The target is the DUF1016 N-terminal domain-containing protein from Dysosmobacter sp.

Target sequence: MKQQNIPCAAAQKGEAMNVKKAADYSVMYRKLTEILARNLSQMDEIYAIGKAVSHRPEKGAAVAAAEFLQTNLPDRTGFSPRNVRRMRDFYKVYENDKLLLRLAMKIGWTLNVVIVEAALARDERK

Starting binder sequence: SEEEERQGALSLLRLAFAVLVQASKDTKRYMRENRDELSDEERRAYEAYLRSIKAAGKEAIAKMEALGGDISRYLPLFAIHIN

This is the structural model for those sequences.
């Protein structure tokens, strides 16, 4: 069962006002634009988005991708930060197993989320 | 082969269905055991989660059937634990 986190202020070293310019996601955004232009099937699009986001290791990449997708496709649903994070996780689970990916492509996104999240929970116990 | 791929897809669907059954059972048990302690917000969140499990369970059964898999075993489990 999932529970909401208790709200708490982020604890950090409380200094270094590093007001960097927004992280440079321009390469990721270009890849996302190319993916959207290819008019892929739903599952191929999800995998490609997950791959594009996975190349950025910092926190916030999934949030930035979600905002970009929502801005450029305001009439589509499914691009929440949580769902983009799920697309990244889907890519990571299947990136080294093309046979299993092909099977996963057949069962649709909702059921793949179920399987992937169960698999990740199992790995955390190890 | 096409048959091996069909059986693999059915195996994934059965796995997803088993996860959904367990999630539904665990969630309903938790809500029952903590009925007097859940806020309205928590209750609505769990009810939304159960609705998502129900939708996913229907999808899994429909896809099993479309692939020619036997669904007779899964329909009672859906009715008892998910629906």
């Amino acid at each position: 069962m999932k529970q909401q986190n208790i709200p708490c202020a982020a604890a950090q070293k409380g200094e270094a006002m590093n007001v960097k310019k927004a992280a440079d996601y321009s390469v990721m955004y270009r890849k996302l634009t190319e993916i959207l232009a290819r008019n892929l099937s739903q599952m191929d699009e999800i995998y490609a988005i997950g791959k594009a986001v996975s190349h950025r290791p910092e926190k916030g990449a999934a949030v930035a991708a979600a905002e970009f997708l929502q801005t450029n496709l305001p009439d589509r649903t499914g691009f929440s930060p949580r769902n983009v994070r799920r697309m990244r996780d889907f890519y990571k689970v299947y990136e080294n197993d093309k046979l299993l990916l092909r099977l996963a492509m057949k069962i649709g996104w909702t059921l793949n989320v179920v399987i992937v999240e169960a698999a990740l929970a199992r790995d955390e116990r190890k | 082969s096409e048959e091996e791929e069909r059986q693999g897809a059915l195996s994934l669907l059965r796995l997803a269905f088993a996860v959904l059954v367990q999630a539904s059972k665990d969630t309903k048990r938790y809500m029952r055991e903590n009925r007097d302690e859940l806020s309205d917000e928590e209750r609505r969140a769990y009810e939304a989660y159960l609705r998502s499990i129900k939708a996913a369970g229907k999808e899994a059964i429909a896809k099993m059937e479309a692939l020619g898999g036997d669904i007779s075993r899964y329909l009672p489990l859906f009715a008892i634990h998910i629906n």

No affinity was measured for these designs, and every structure and outcome here is a computed prediction.

The first trial put phenylalanine in place of the binder's Leu12, and predicted affinity was far lower. From the binder's first helix, the leucine had nestled against the target's Leu103, Ile107 and Ile115. With phenylalanine, the complex could not be modelled reliably, perhaps because a rigid ring did not fit among those side chains.

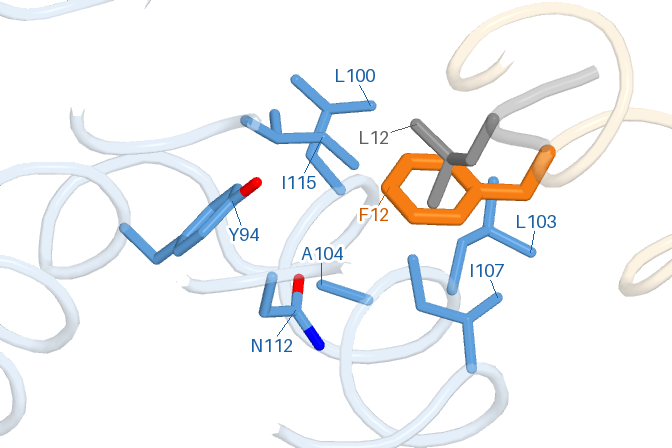
Phenylalanine in place of Leu12 near the target's Leu103, Ile107 and Ile115, with the old side chain gray, the new one orange and target residues blue. In every panel, a dashed line is a polar contact in that particular model; the discussion ignores those that don't recur across predictions.

Glycine in place of Ser11, also on the first helix, was predicted to boost binding. Neither residue made lasting contact with the target, so the contacts at this position did not explain the gain. This variant became the working design.

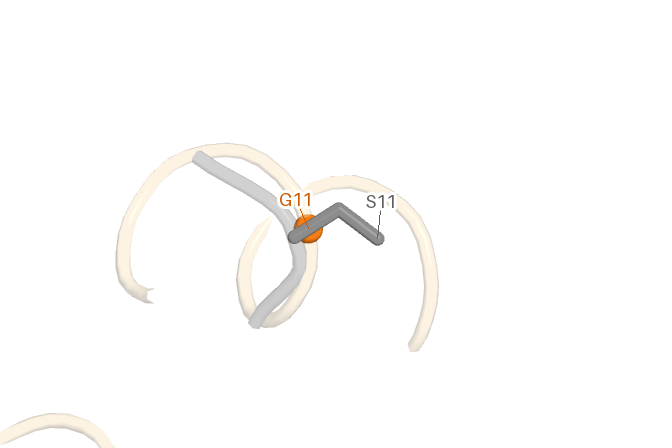
Glycine in place of Ser11, with no target residue near enough to be drawn.

With methionine in place of Ala60, the binder underperformed badly in silico. The alanine, on the second helix, had rested against the target's Leu111, and the variant had no dependable binding mode. Alanine lets helices approach closely, and the much longer methionine may have held them apart.

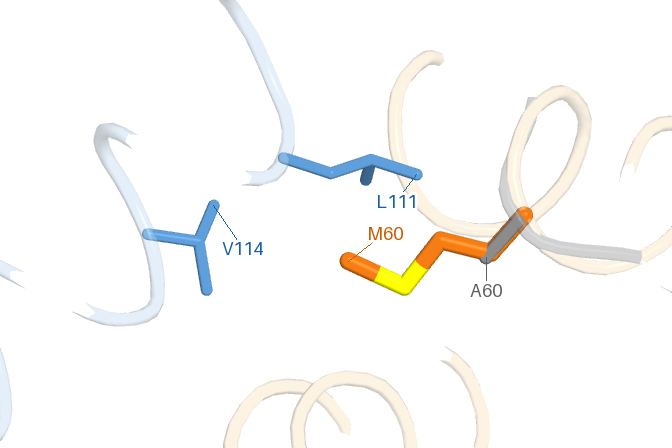
Methionine in place of Ala60, overlaid on the earlier pose beside the target's Leu111 and Val114.

The next trial used valine in place of Leu12, and the predicted effect was strongly negative. In the working design, this leucine was surrounded by the target's Leu100, Leu103, Ala104, Ile107 and Ile115. Valine left the binder's placement uncertain. Although also hydrophobic, it is shorter and less suited to a helix, and probably could not fill the same space.

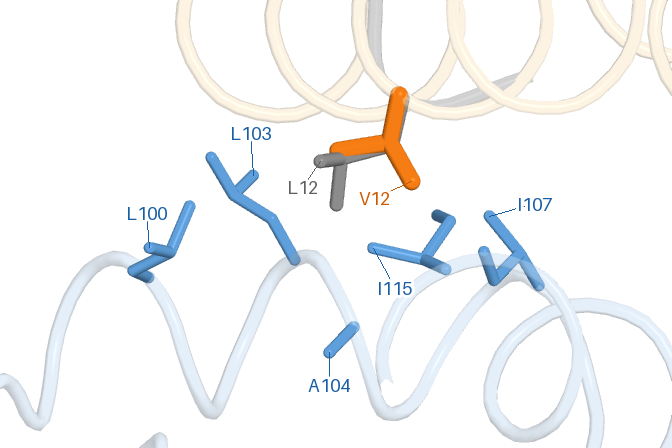
Valine in place of Leu12, overlaid on the earlier pose among the target's Leu100, Leu103, Ala104, Ile107 and Ile115.

Glutamate in place of Leu12 was predicted to diminish binding sharply. No credible bound arrangement emerged. The target residues around the leucine were all nonpolar, so a carboxylate there would presumably have given up its water with no charged partner to compensate.

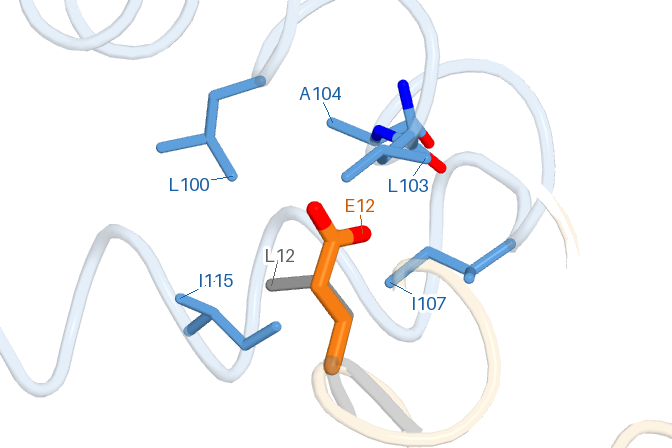
Glutamate in place of Leu12, overlaid on the earlier pose near the target's Leu103, Ile107 and Ile115.

Methionine in place of Gly8 gave a much lower predicted affinity. The glycine, a helical turn before Leu12, had only grazed the target's Leu103, and the variant could not be positioned with any certainty. What looked like room for another hydrophobic contact may have been clearance the helix needed.

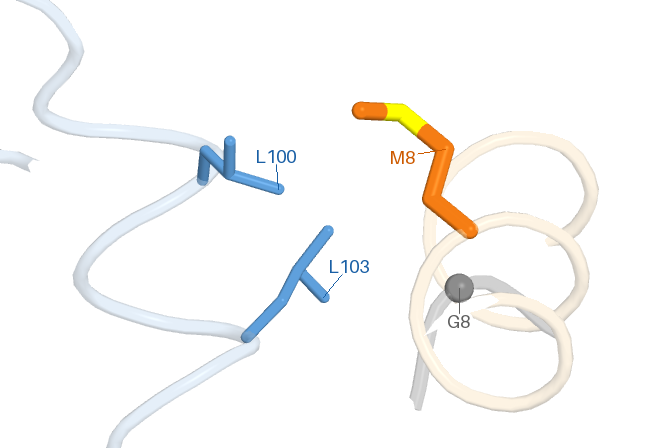
Methionine in place of Gly8, beside the target's Leu100 and Leu103.

For leucine in place of Glu5, the predicted effect was large and negative. Near the start of the first helix, the glutamate had formed salt bridges with the target's Arg102 and Lys106 while leaning on Leu103. Leucine touched Arg102 and Leu103 but could form no salt bridge, and the binder's Leu12 also lost contact with the target's Ala104. Nonpolar contact seemed a poor substitute for charge pairing here.

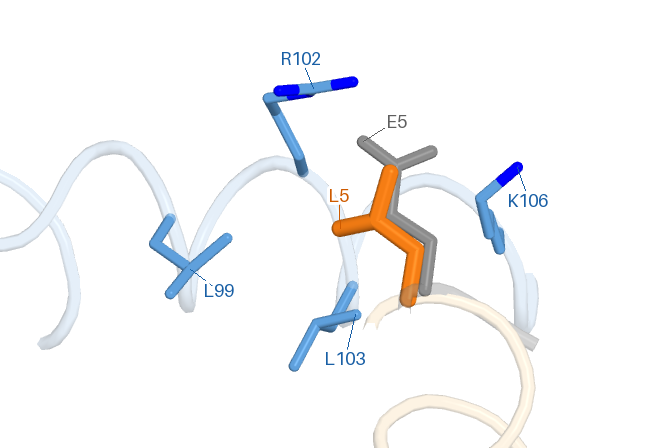
Leucine in place of Glu5, near the target's Arg102, Leu103 and Lys106.

A design with tyrosine in place of Leu12 underperformed by a wide margin in silico. The leucine's snug hydrophobic contacts gave way to an unreliable model of the complex. As with phenylalanine, the ring was probably the wrong shape, and tyrosine also brought a hydroxyl that would be costly to bury.

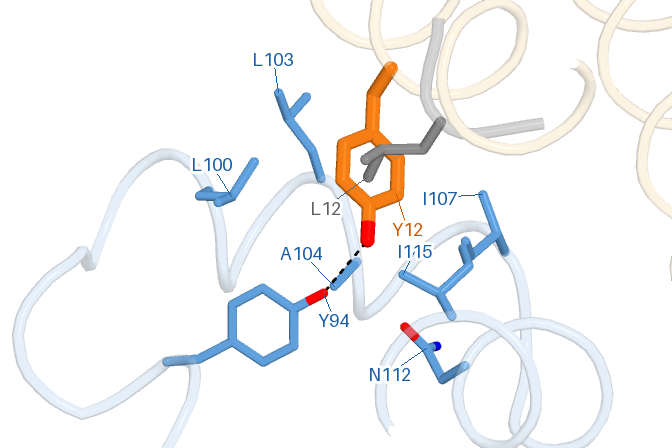
Tyrosine in place of Leu12, with the target's Tyr94, Leu103, Ile107, Asn112 and Ile115 among its neighbors.

Glutamine in place of Glu5 was predicted to diminish binding greatly. It kept the contact with the target's Leu103 but lost the salt bridges to Arg102 and Lys106, and the binder's Ala9 no longer touched Lys106. Since glutamine is nearly glutamate's shape but neutral, this suggested that the negative charge mattered in this design.

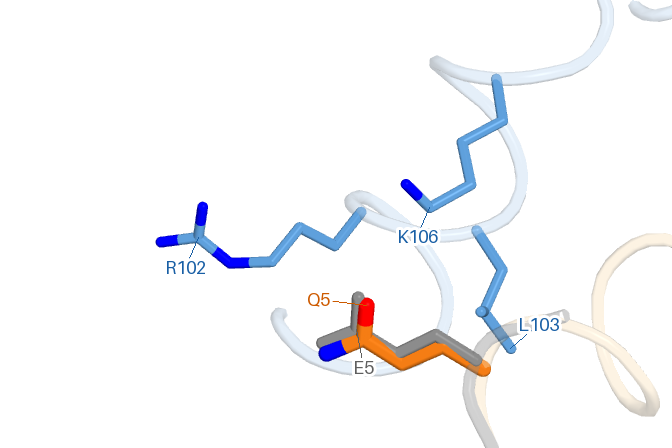
Glutamine in place of Glu5, facing the target's Arg102, Leu103 and Lys106.

With serine in place of Leu12, predicted affinity was far lower. The binder had no well-defined position on the target, and a small polar side chain would likely have left the hydrophobic pocket empty. Taken together, the mutations at this position suggested a need for both leucine's shape and its nonpolar character.

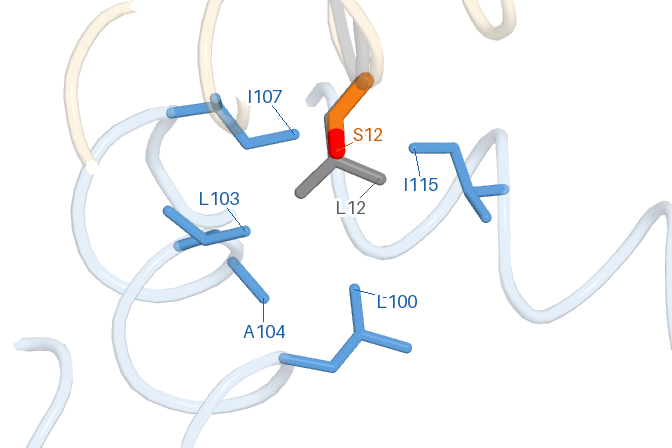
Serine in place of Leu12, overlaid on the earlier pose near the target's Leu103, Ile107 and Ile115.

Valine in place of Leu15 had a negative predicted effect. The leucine had lain against the target's Ile115, which the shorter valine only brushed. The lost reach plausibly accounted for the decline, which was milder than for the same mutation at the more enclosed position 12.

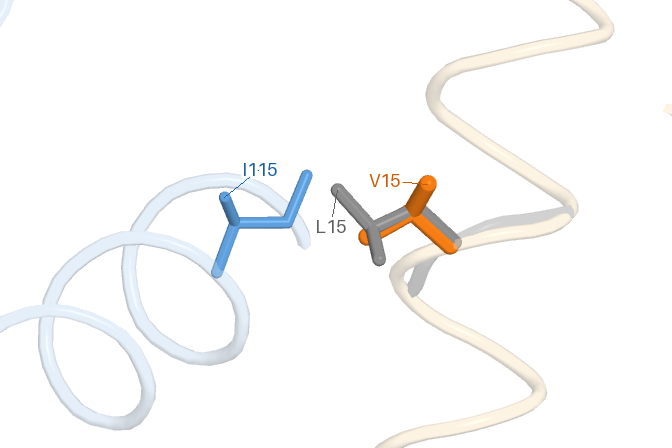
Valine in place of Leu15, next to the target's Ile115.

Arginine in place of Val19 was predicted to diminish binding severely. Farther along the first helix, the valine had touched the target's Val114 and Ala118, whereas the arginine variant yielded no trustworthy complex. Its long side chain may have been crowded, and its positive charge may have been repelled by the target's nearby Arg122.

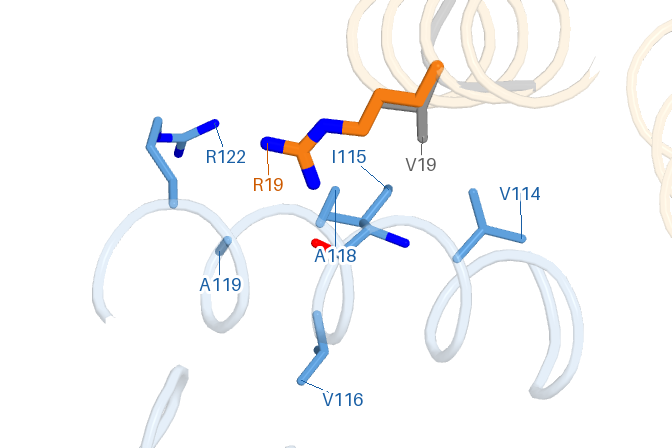
Arginine in place of Val19, overlaid on the earlier pose near the target's Val114, Ala118 and Arg122.

Isoleucine in place of Val19 outperformed the working design by a wide margin in silico. It kept the contacts with the target's Val114 and Ala118 and also reached Ile115. Isoleucine has valine's branched shape with an extra carbon, which apparently covered this hydrophobic surface more fully. The mutation was carried forward alongside Gly11.

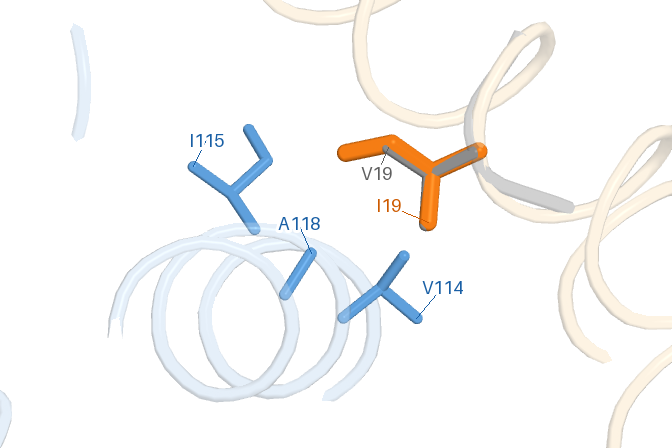
Isoleucine in place of Val19, beside the target's Val114, Ile115 and Ala118.

With isoleucine in place of Ala9, predicted affinity was higher. Alanine had touched only the target's Lys106, while isoleucine met Leu103 as well. The binder's Glu5 lost its salt bridges to Arg102 and Lys106, so the added hydrophobic contact seemed to outweigh them, costly as removing that charge had appeared earlier. Ile9 joined the working design.

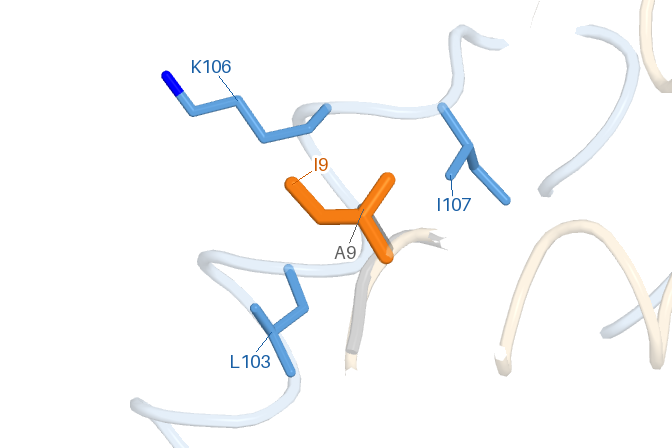
Isoleucine in place of Ala9, near the target's Leu103, Lys106 and Ile107.

Glutamate in place of Ile19 left predicted binding essentially unchanged. It gave up the target's Val114 and Ile115, stayed against Ala118 and formed a salt bridge with Arg122. The charge pair apparently made up for the lost hydrophobic contact, which fitted the idea that arginine had been repelled here. The working design kept isoleucine.

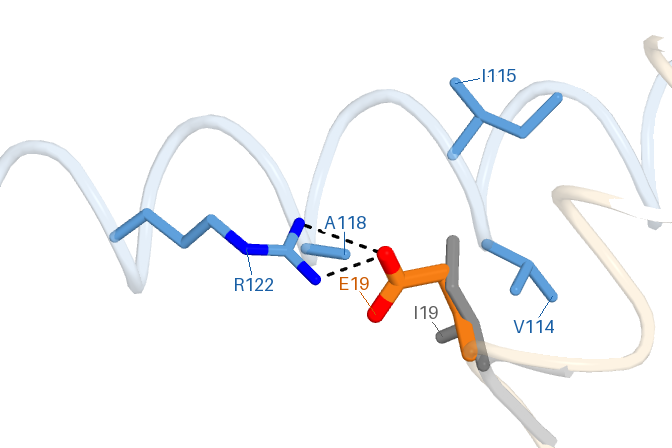
Glutamate in place of Ile19, with the target's Val114, Ile115, Ala118 and Arg122.

Methionine in place of Ile9 underperformed in silico. It still touched the target's Lys106 but lost Leu103, while the binder's Glu5 regained its salt bridge to Lys106. Both alanine and methionine had missed Leu103, suggesting that isoleucine's branch near the backbone supplied a contact worth more than the restored bridge.

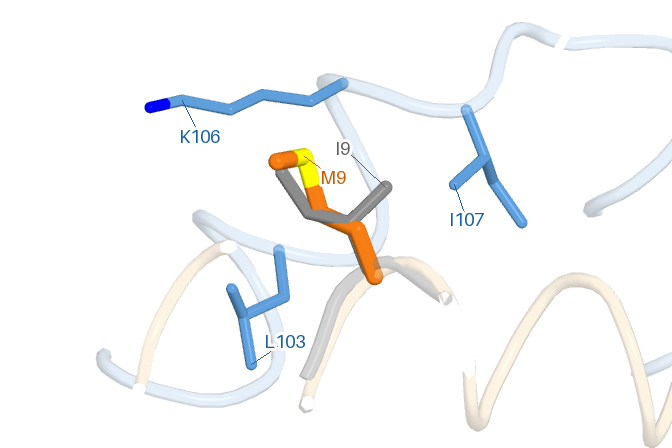
Methionine in place of Ile9, near the target's Leu103, Lys106 and Ile107.

The best design overall carried isoleucine in place of Ala9, glycine in place of Ser11 and isoleucine in place of Val19. It far outperformed the starting binder in silico, and its interface was modelled with confidence.

Final binder sequence: SEEEERQGILGLLRLAFAILVQASKDTKRYMRENRDELSDEERRAYEAYLRSIKAAGKEAIAKMEALGGDISRYLPLFAIHIN

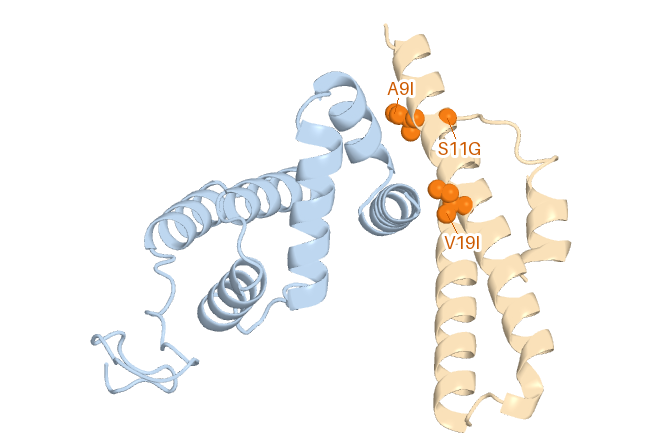
The whole final complex, with the target pale blue, the binder pale orange and the side chains that differ from the start as orange spheres.

Against this target, the predictions favor a helix that lays well-fitted aliphatic side chains along the surface from Leu100 to Ala118. The binder's Leu12 is central, with isoleucine at position 9 reaching the target's Leu103, leucine at 15 reaching Ile115, and isoleucine at 19 covering Val114, Ile115 and Ala118. Glutamate does about as well at 19, pairing with Arg122. Glutamate is also favored at position 5, although that was tested only before Ile9 arrived and the salt bridges disappeared. Glycine is preferred to serine at 11, for no evident reason.

The binder's Leu13, Ala16 and Leu20 extend the hydrophobic face, while on its second helix Glu59 touches the target's Leu111 and Lys63 hydrogen-bonds to the backbone of Ile107, though none of these was varied. The predictions favor keeping positions 8 and 60 small, and avoiding aromatic, shorter or polar residues at 12, a shorter side chain at 15 and a positive charge at 19.